The target was the putative HNH nuclease YajD from Bacillota: MNKKLYNYIITGDVDKFYNDRIWRKKRRYIIERDNKECQKCKRKGGYSKATCVHHKKHLKEYPLLALDDDNLESLCDTCHNEEHPEKLIKNTKEKFTTEERWE

The starting binder was an antibody Fv, numbered sequentially along its heavy (H:) and light (L:) chains: VH: EVQLQQSGTVLARPGTSVKMSCKASGYDIKIFAMHWVKQRPGQGLEWIGSIVIKIDLINYKQKFKGKAKLTAVTSASTAYMEVNSLTNEDSAVYYCTRYYASGTFYYWGQGTLVTVSA VL: DIQMTQTTSSLSASLGDRVTIGCRASQDIKKRLNWYQQKPDGAVRLLIYYADKLKSGVPSRFSGSGSGTHFSLTISNLEQEDIGTYFCHQSRTQLWTFGSGTKLEIK

Predicted complex (target, then binder):
Amino acid sequence: MNKKLYNYIITGDVDKFYNDRIWRKKRRYIIERDNKECQKCKRKGGYSKATCVHHKKHLKEYPLLALDDDNLESLCDTCHNEEHPEKLIKNTKEKFTTEERWE
Amino acid sequence: EVQLQQSGTVLARPGTSVKMSCKASGYDIKIFAMHWVKQRPGQGLEWIGSIVIKIDLINYKQKFKGKAKLTAVTSASTAYMEVNSLTNEDSAVYYCTRYYASGTFYYWGQGTLVTVSA
Amino acid sequence: DIQMTQTTSSLSASLGDRVTIGCRASQDIKKRLNWYQQKPDGAVRLLIYYADKLKSGVPSRFSGSGSGTHFSLTISNLEQEDIGTYFCHQSRTQLWTFGSGTKLEIK
């Protein structure tokens, strides 16, 4: 976690955070750690392919945990939407997702 | 519950320094920025600077560089601010406040009154 | 630096009134605007964040509005406990700035 990424988060430039090479590298690492499967589905005894990396403690509230491995887990679209019910208003599909933004 | 408890009132002479404290409870001081704010008598609020322990980041408003020094002792869950070379313009209430989402100062200490007089 | 302007330095209003306090930014800050109340004893608390979001535990008679450069805080049904000074604060840049404050008195 560096000064540049921290400043992106605290000034609300979260698109720059998610597009940064450091985040993209961390995202790939977490997906591989999680065997490319949704961790919430796995805990329920099922299987879904991971499509995103979720911040357990949300990015805007916990910017200093943004790159902590223990704060990150791979989810499928369904489980990710359950963690962010405010997004369900539009019922949108996400193929290559970024983390939820509070705006 | 998050609480920020600041040290007591300081009466100081010009040319000396003061070091005040802000003890944090209810959260891990490493994972949220601590900010400091100045208010002169009868005046508004002025941001001084911030300390982000986890990434060793300390920022100051330009006019406070060299004037204020922000530190912290993680094991004591306490942030400190030292103001040097005191003048009458340093007579103020100083607040510590904790950062939260969207650059919000969500929790505030009660303030430390510093009075500088000959 | 982004300047925050509160042109009204003080207001006097009656219990039950609706009061609106304005705040203007010198450049576009989107919705990165917060409102704080300072009680007469010096205690400061957050009221509104992100221009219009109410902090938990703050009475619903407080509301905020605005985007870009013009913002307002509204207090409906004014109560005695609302005496104090109200500050706006921008968090769009890393050099955070406050408005000069608006002192509210009840007569």

All structures and effects described here were computed from models of the interface, not measured.

The first candidate carried L:Q94V in CDR-L3, which, according to the structural model, increased binding. The glutamine had rested against target N7 and hydrogen-bonded to it (target residues carry no prefix). Valine gave up that bond but stayed on N7 and also reached I10, while L:Y50 left E103. A small nonpolar group probably suited this face of the target helix better than a flexible amide. This candidate became the template, the design on which further mutations were made.

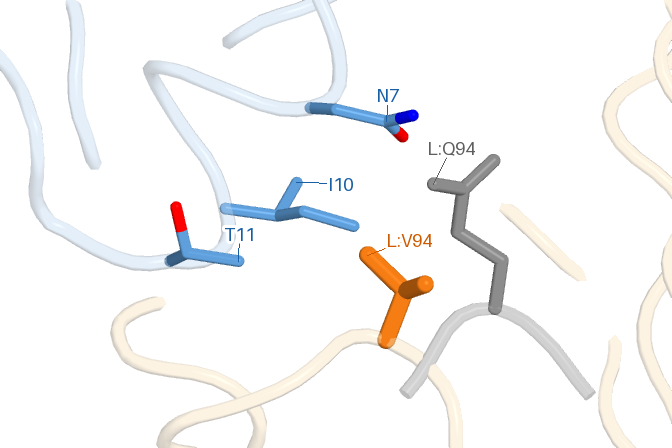
L:Q94V beside target N7, I10 and T11, with the old side chain in gray, the new one in orange and target residues in blue. Each close-up shows one of several predicted models, with close polar atoms joined by dashes; some don't hold up in repeat predictions, and the text doesn't count them.

With H:I31L and H:S102I in place, the binder was predicted to outbind the template. In CDR-H3, the serine had only grazed K60 and W102, whereas isoleucine settled against K60, plausibly using the lysine's hydrocarbon stem. In CDR-H1, the new leucine loosened the contact with L65, and elsewhere L:V94 slipped off I10. The contacts pointed toward H:I102, but neither mutation was tested alone. Both were carried forward.

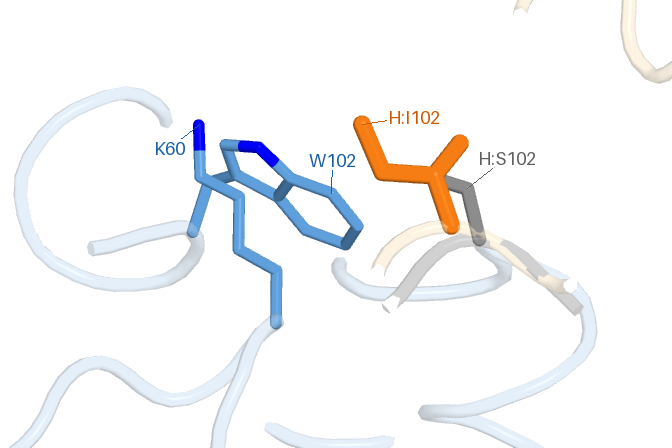
H:S102I shown with target K60 and W102.

For the candidate combining H:F32A, H:Y99N and L:S91G, the computed verdict was a severely impaired binder. The ring of H:F32 had lain against Y62 and that of H:Y99 against I10 and P63, and the smaller replacements kept none of this. Glycine also lost the faint contact of L:S91 with I10 and T11. The binder shifted, and L:R32 let go of the target. Removing aromatic bulk probably left these nonpolar surfaces poorly covered. The template was kept.

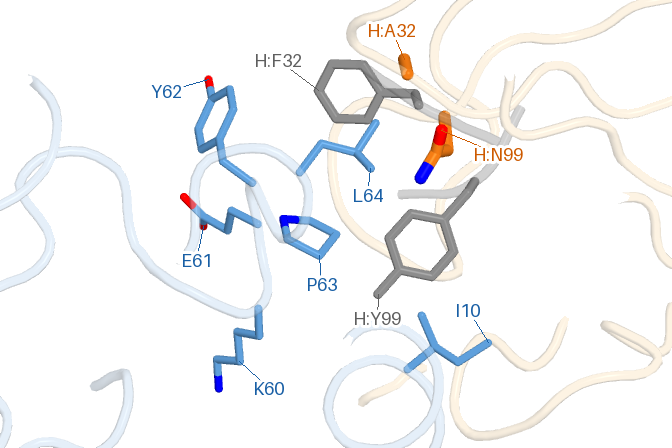
H:Y99N and H:F32A with target I10 and the stretch from K60 to L64.

Carrying H:I55T, H:D56Y, H:L57N and H:Y99S, the binder was far weaker than the template in modelled binding. In the template's CDR-H2, H:I55 had nestled among M1, K3, Y6 and L64, the H:D56 backbone had bonded to K3, and H:L57 had covered K3 and Y6. The candidate could not be placed reliably, so its contacts were unknown. Small polar groups at H:55, H:57 and H:99 may have removed too much packing. None of these mutations was retained.

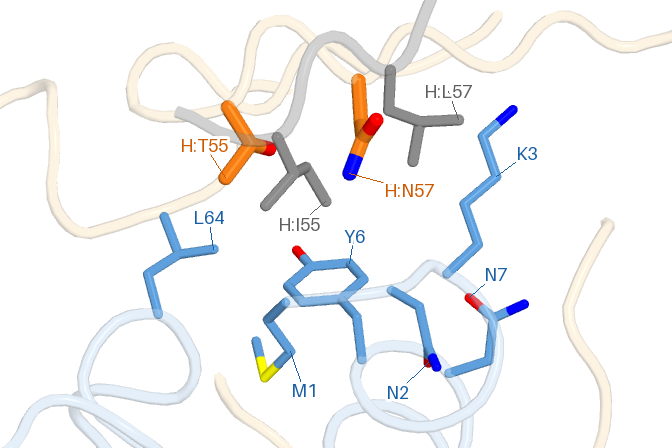
H:I55T and H:L57N with target M1, K3, Y6, N7 and L64.

As a result of H:L57W and H:A101L, predicted affinity was neither gained nor lost. Tryptophan kept K3 and Y6 and extended to N7, while leucine met K60 and E61 just as alanine had. H:L31 and H:Y100 picked up contacts, but H:K54 lost its hydrogen bond to the L64 backbone and H:I55 drew away from L64. The gains and losses seemed to cancel, and the template stood.

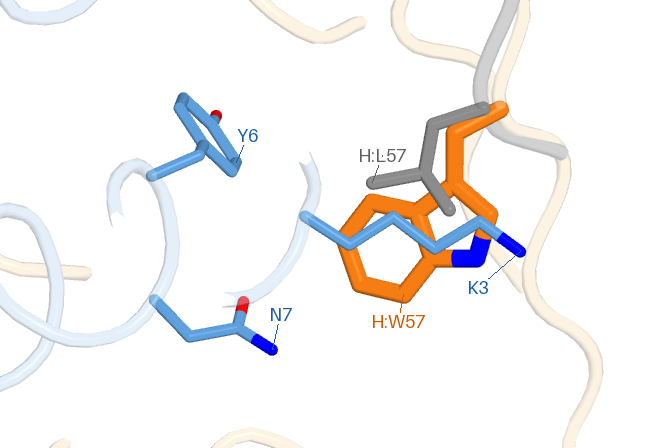
H:L57W alongside target K3, Y6 and N7.

After H:I55Y and L:R32W, the binder was expected to show a large loss in affinity. The isoleucine had fitted among M1, K3, Y6 and L64, and the CDR-L1 arginine had bonded to the I10 backbone while leaning on T11. No trustworthy binding mode emerged for the candidate. Either large ring might have crowded its site, though this could not be checked, and both were dropped.

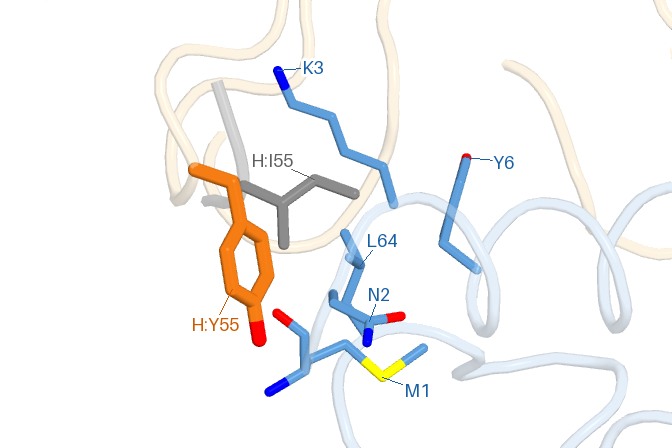
H:I55Y, laid onto the template's pose, near target M1, K3, Y6 and L64.

In the structural model, H:I55V, H:D56Q, H:L57Q and H:Y99W together sharply decreased binding. Valine held M1 and L64 but no longer reached K3 or Y6, the backbone bond from H:56 to K3 disappeared, and H:Q57 retained only K3. Tryptophan at H:99 kept I10 but lost P63. New contacts elsewhere, including H:L31 on L65, did not compensate. A thinner grip on K3 and Y6 was a plausible contributor, and the template remained as it was.

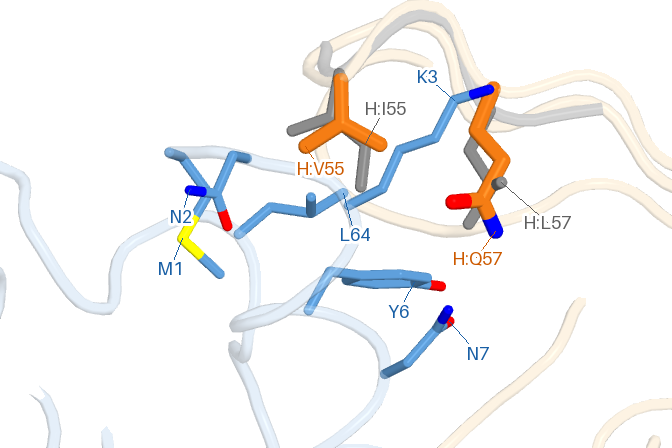
H:I55V and H:L57Q near target M1, K3, Y6 and L64, with the old binder laid onto the new pose.

With H:F32L and L:R92L in place, the modelled binder appeared to match the template. Leucine at H:32 still lay against Y62, suggesting that a ring was not essential there. At L:92, leucine gave up the arginine's salt bridge to D13 and its hydrogen bond to the T11 backbone. The binder moved, bringing H:I102 onto W102 and H:G103 into a backbone bond with I10, which may have offset those losses. Neither mutation was adopted.

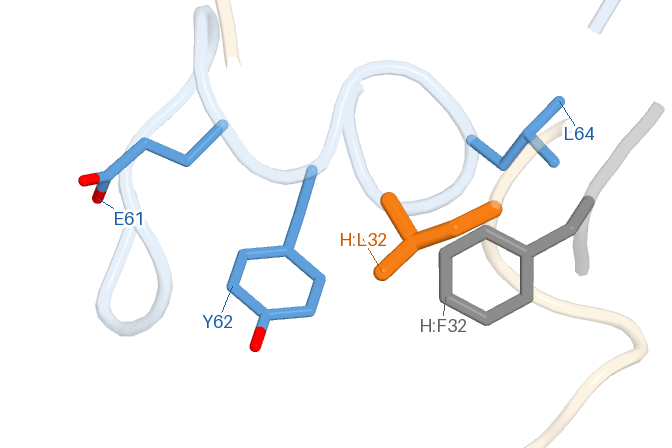
H:F32L next to target E61, Y62 and L64.

The next candidate brought together H:A101Y, H:T104S, H:Y106K and L:R32T, and the predicted verdict was an improved binder. Tyrosine at H:101 kept K60 but not E61, while H:104 and H:106 had no lasting target contact before or after. Threonine at L:32 surrendered the arginine's bond to the I10 backbone and merely brushed T11. Meanwhile H:G103 bonded to I10, main chain to main chain, and H:I102 spread onto T11 and G12. The shorter light-chain residue may have let CDR-H3 settle closer, although its effect was not isolated. This became the template.

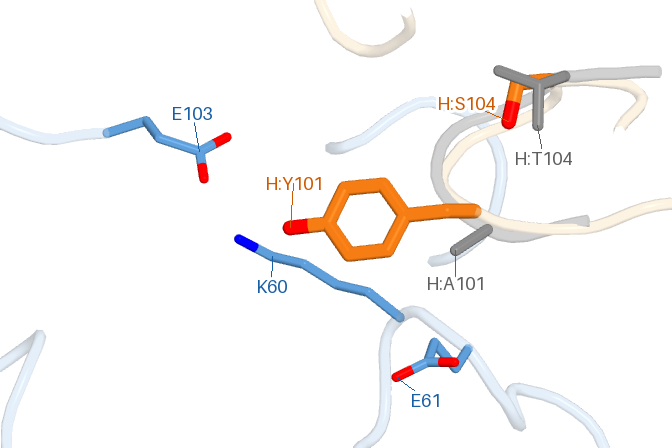
H:A101Y and H:T104S with target K60, E61 and E103.

Carrying H:L57Y, L:K55L and L:W96T, the binder was improved over the template in computed binding. Tyrosine preserved the leucine's contacts with K3 and Y6 and added both packing and a hydrogen bond at N7. A ring with a polar tip seemed well matched to this partly polar helix surface. L:55 in CDR-L2 stayed clear of the target, and L:T96 gave up the tryptophan's contact with I10. The credit could not be divided, and all three entered the template.

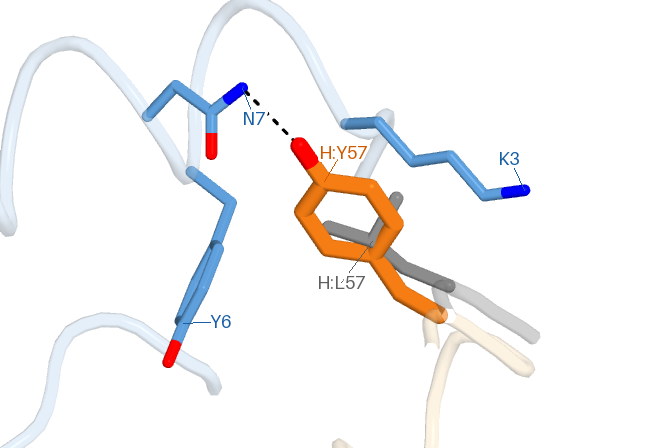
H:L57Y beside target K3, Y6 and N7.

As a result of H:Y101L alone, modelled affinity neither rose nor fell. Leucine kept K60 and added E61, while H:Y100 came off E61 and H:I102 withdrew from T11 and G12. An aliphatic side chain apparently served as well as a ring beside K60. The template kept its tyrosine.

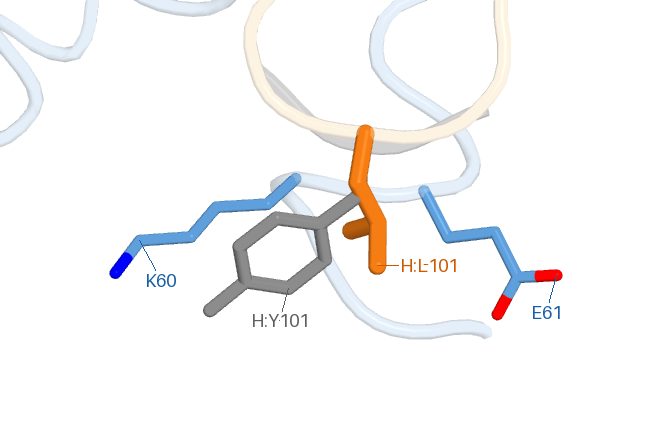
H:Y101L shown with target K60 and E61.

After H:K30L and H:I102Y, the binder showed a predicted loss in affinity relative to the template. H:30 only skimmed L64 in either form. Tyrosine at H:102 lay against K60 and hydrogen-bonded to it, but abandoned the isoleucine's contacts with T11 and G12, while H:Y101 took over E61 from H:Y100. The ring may have fitted less well between the two target segments, despite the added hydrogen bonding. The pair was discarded.

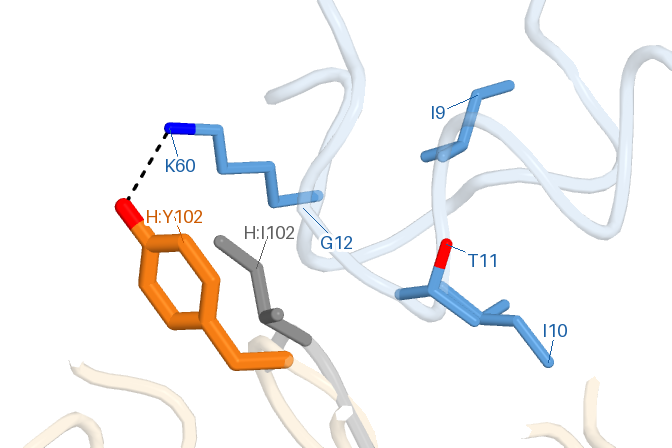
H:I102Y with target I9 to G12 and K60.

According to the model, H:G103R with L:R92L decreased binding. Arginine at H:103 touched I10 and still bonded to its backbone, but the glycine's direct link between main chains was gone. L:L92 again forfeited the D13 salt bridge and the T11 hydrogen bond, and H:Y100 left E61. L:R92L had been tolerated earlier, when the H:G103 link formed alongside it, so losing both attachments may have been the difficulty. The template was unchanged.

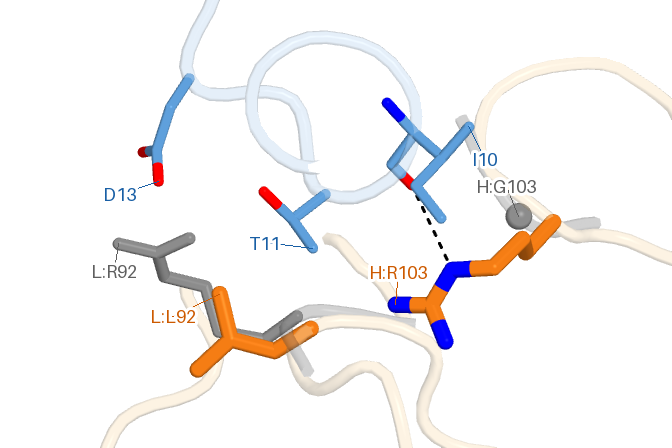
H:G103R and L:R92L around target I10, T11 and D13.

With H:Y57G, H:Y100F, L:K30Y and L:S91N in place, the binder was predicted to underperform the template. Glycine lost Y6 and N7 and scarcely reached K3, phenylalanine loosened the contact with E61, and replacing L:K30 removed a salt bridge to D13. A new hydrogen bond from L:N91 to the I10 backbone was evidently not enough. The uncovered helix face and the missing charge were both plausible causes, and nothing was carried forward.

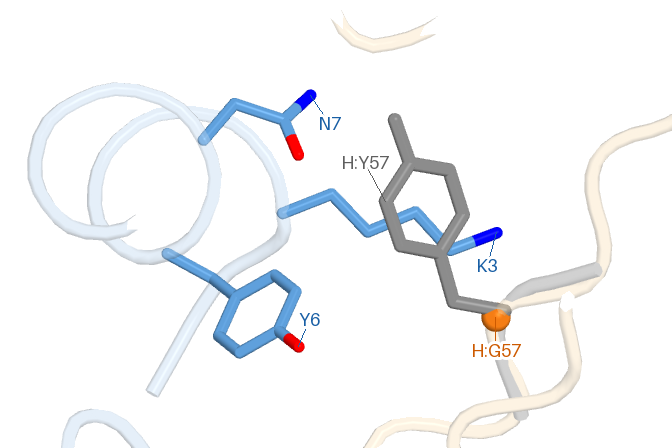
H:Y57G opposite target K3, Y6 and N7.

For H:Y57D paired with H:Y100F, the computed verdict was an equivalent binder. Aspartate also lost Y6 and N7, but unlike glycine it stayed against K3 and formed a salt bridge, although H:I55 and H:D56 released that lysine. Charge pairing seemed able to stand in for the ring. Phenylalanine at H:100 held E61 this time, suggesting that the hydroxyl mattered little. The template retained both tyrosines.

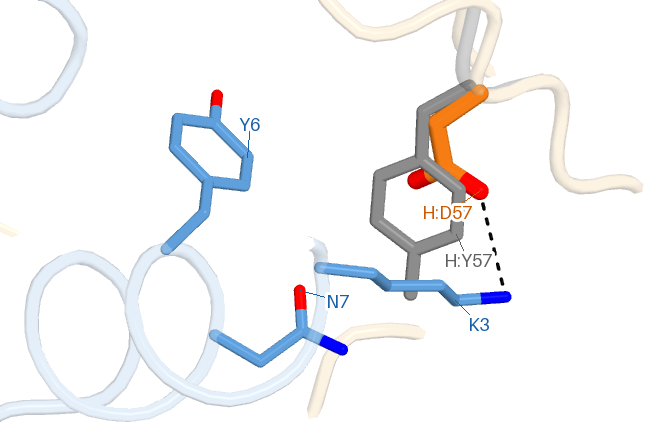
H:Y57D opposite target K3, Y6 and N7.

Carrying H:V52Y, H:I102V and L:T32R, the binder was greatly impaired in predicted binding. The CDR-H2 valine had touched both Y6 and L64, whereas tyrosine gained a hydrogen bond to Y6 but lost L64. H:V102 stayed on K60 and made a backbone bond there, but left T11 and G12. The restored L:R32 reclaimed I10 and T11, while the bond from H:G103 to I10 disappeared. Crowding at H:52 and a displaced CDR-H3 could each have contributed. The template stayed in place.

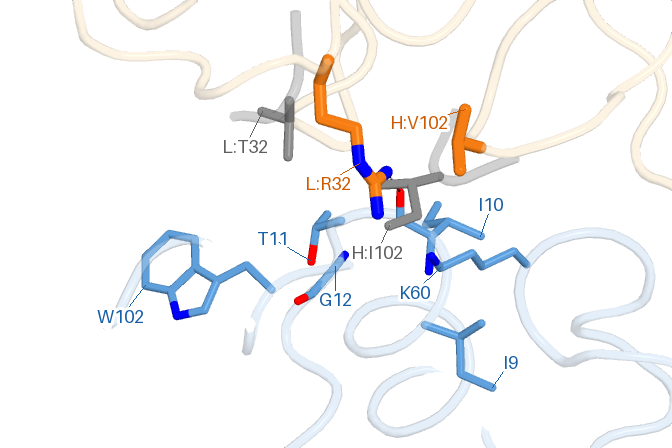
H:I102V and L:T32R with target I9 to G12, K60 and W102.

As a result of H:L31D and H:A33G, computed affinity was essentially unchanged. Both CDR-H1 positions were marginal before and after, with H:31 just reaching L64 and H:33 just reaching Y6, which probably explained the tolerance even of a new charge. H:K54 lost its bond to the L64 backbone without evident net cost. These mutations were not taken up.

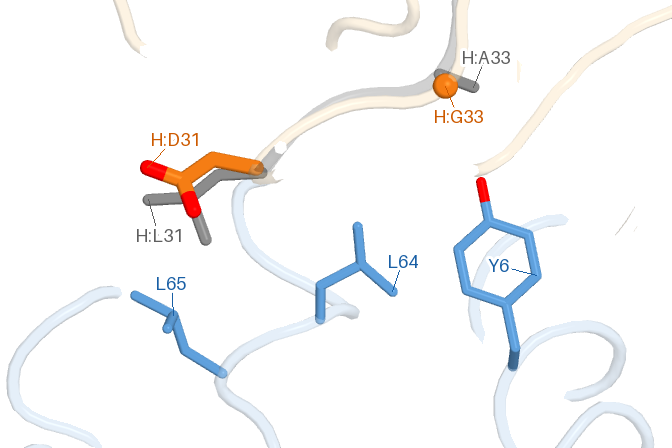
H:L31D and H:A33G near target Y6, L64 and L65.

After H:Y100L and L:T32R, the binder was expected to have lower affinity than the template. Leucine only grazed K60 and E61, where tyrosine had rested on E61. Arginine again bonded to the I10 backbone, while H:Y99 lost both I10 and its hydrogen bond to the K60 backbone, and H:I102 moved from T11 to I9 and I10. This again suggested that a long side chain at L:32 disturbed CDR-H3, although H:Y100L could have shared the responsibility. Both were left out.

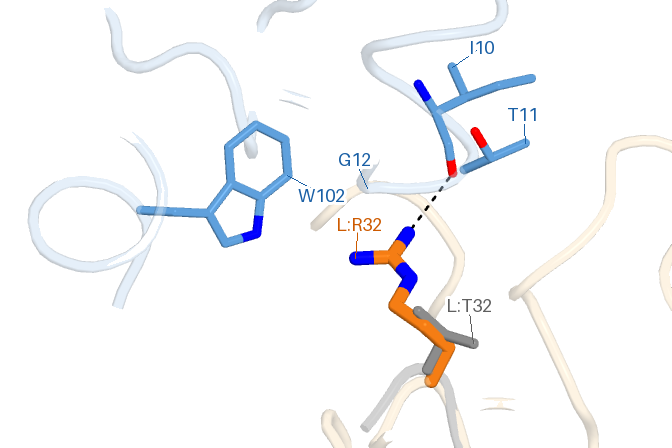
L:T32R beside target I10, T11, G12 and W102.

The best design overall was therefore the template carrying H:I31L, H:L57Y, H:A101Y, H:S102I, H:T104S, H:Y106K, L:R32T, L:K55L, L:Q94V and L:W96T. It was predicted to bind far better than the starting Fv, with a confidently modelled interface.

Its sequence was: VH: EVQLQQSGTVLARPGTSVKMSCKASGYDIKLFAMHWVKQRPGQGLEWIGSIVIKIDYINYKQKFKGKAKLTAVTSASTAYMEVNSLTNEDSAVYYCTRYYYIGSFKYWGQGTLVTVSA VL: DIQMTQTTSSLSASLGDRVTIGCRASQDIKKTLNWYQQKPDGAVRLLIYYADKLLSGVPSRFSGSGSGTHFSLTISNLEQEDIGTYFCHQSRTVLTTFGSGTKLEIK

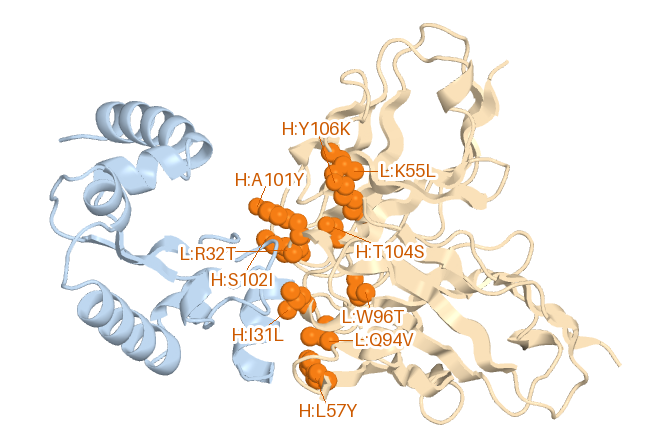
The whole final complex, with the target in pale blue, the binder in pale orange and side chains that differ from the start as orange spheres.

Taken together, the predictions favored a binder spanning the target's N-terminal helix and its K60 to L64 loop. In CDR-H2, that meant compact branched hydrophobes, H:V52 and H:I55, against Y6 and L64. H:57 did best with a tyrosine covering K3, Y6 and N7 or an aspartate pairing with K3. Target Y62 was served by a sizeable nonpolar residue at H:32, either phenylalanine or leucine.

In CDR-H3, the models favored H:Y99 across I10 and P63, an aromatic H:100 on E61, and tyrosine or leucine at H:101 against K60. H:I102 bridged K60 to T11 and G12, and H:G103 supplied a backbone bond to I10. The preferred light chain had a small hydrophobe at L:94 against N7, a short residue at L:32, and positive charges at L:30 and L:92 facing D13, though the latter was dispensable in one setting.

Because most mutations came in groups, the things to avoid were also inferences: small or polar replacements at H:32, H:55 and H:99, glycine at H:57, large rings at H:52, H:55 and H:102, and bulk at L:32 or H:103. Extra hydrogen bonds generally did not rescue predicted binding when packing across the helix and loop was given up.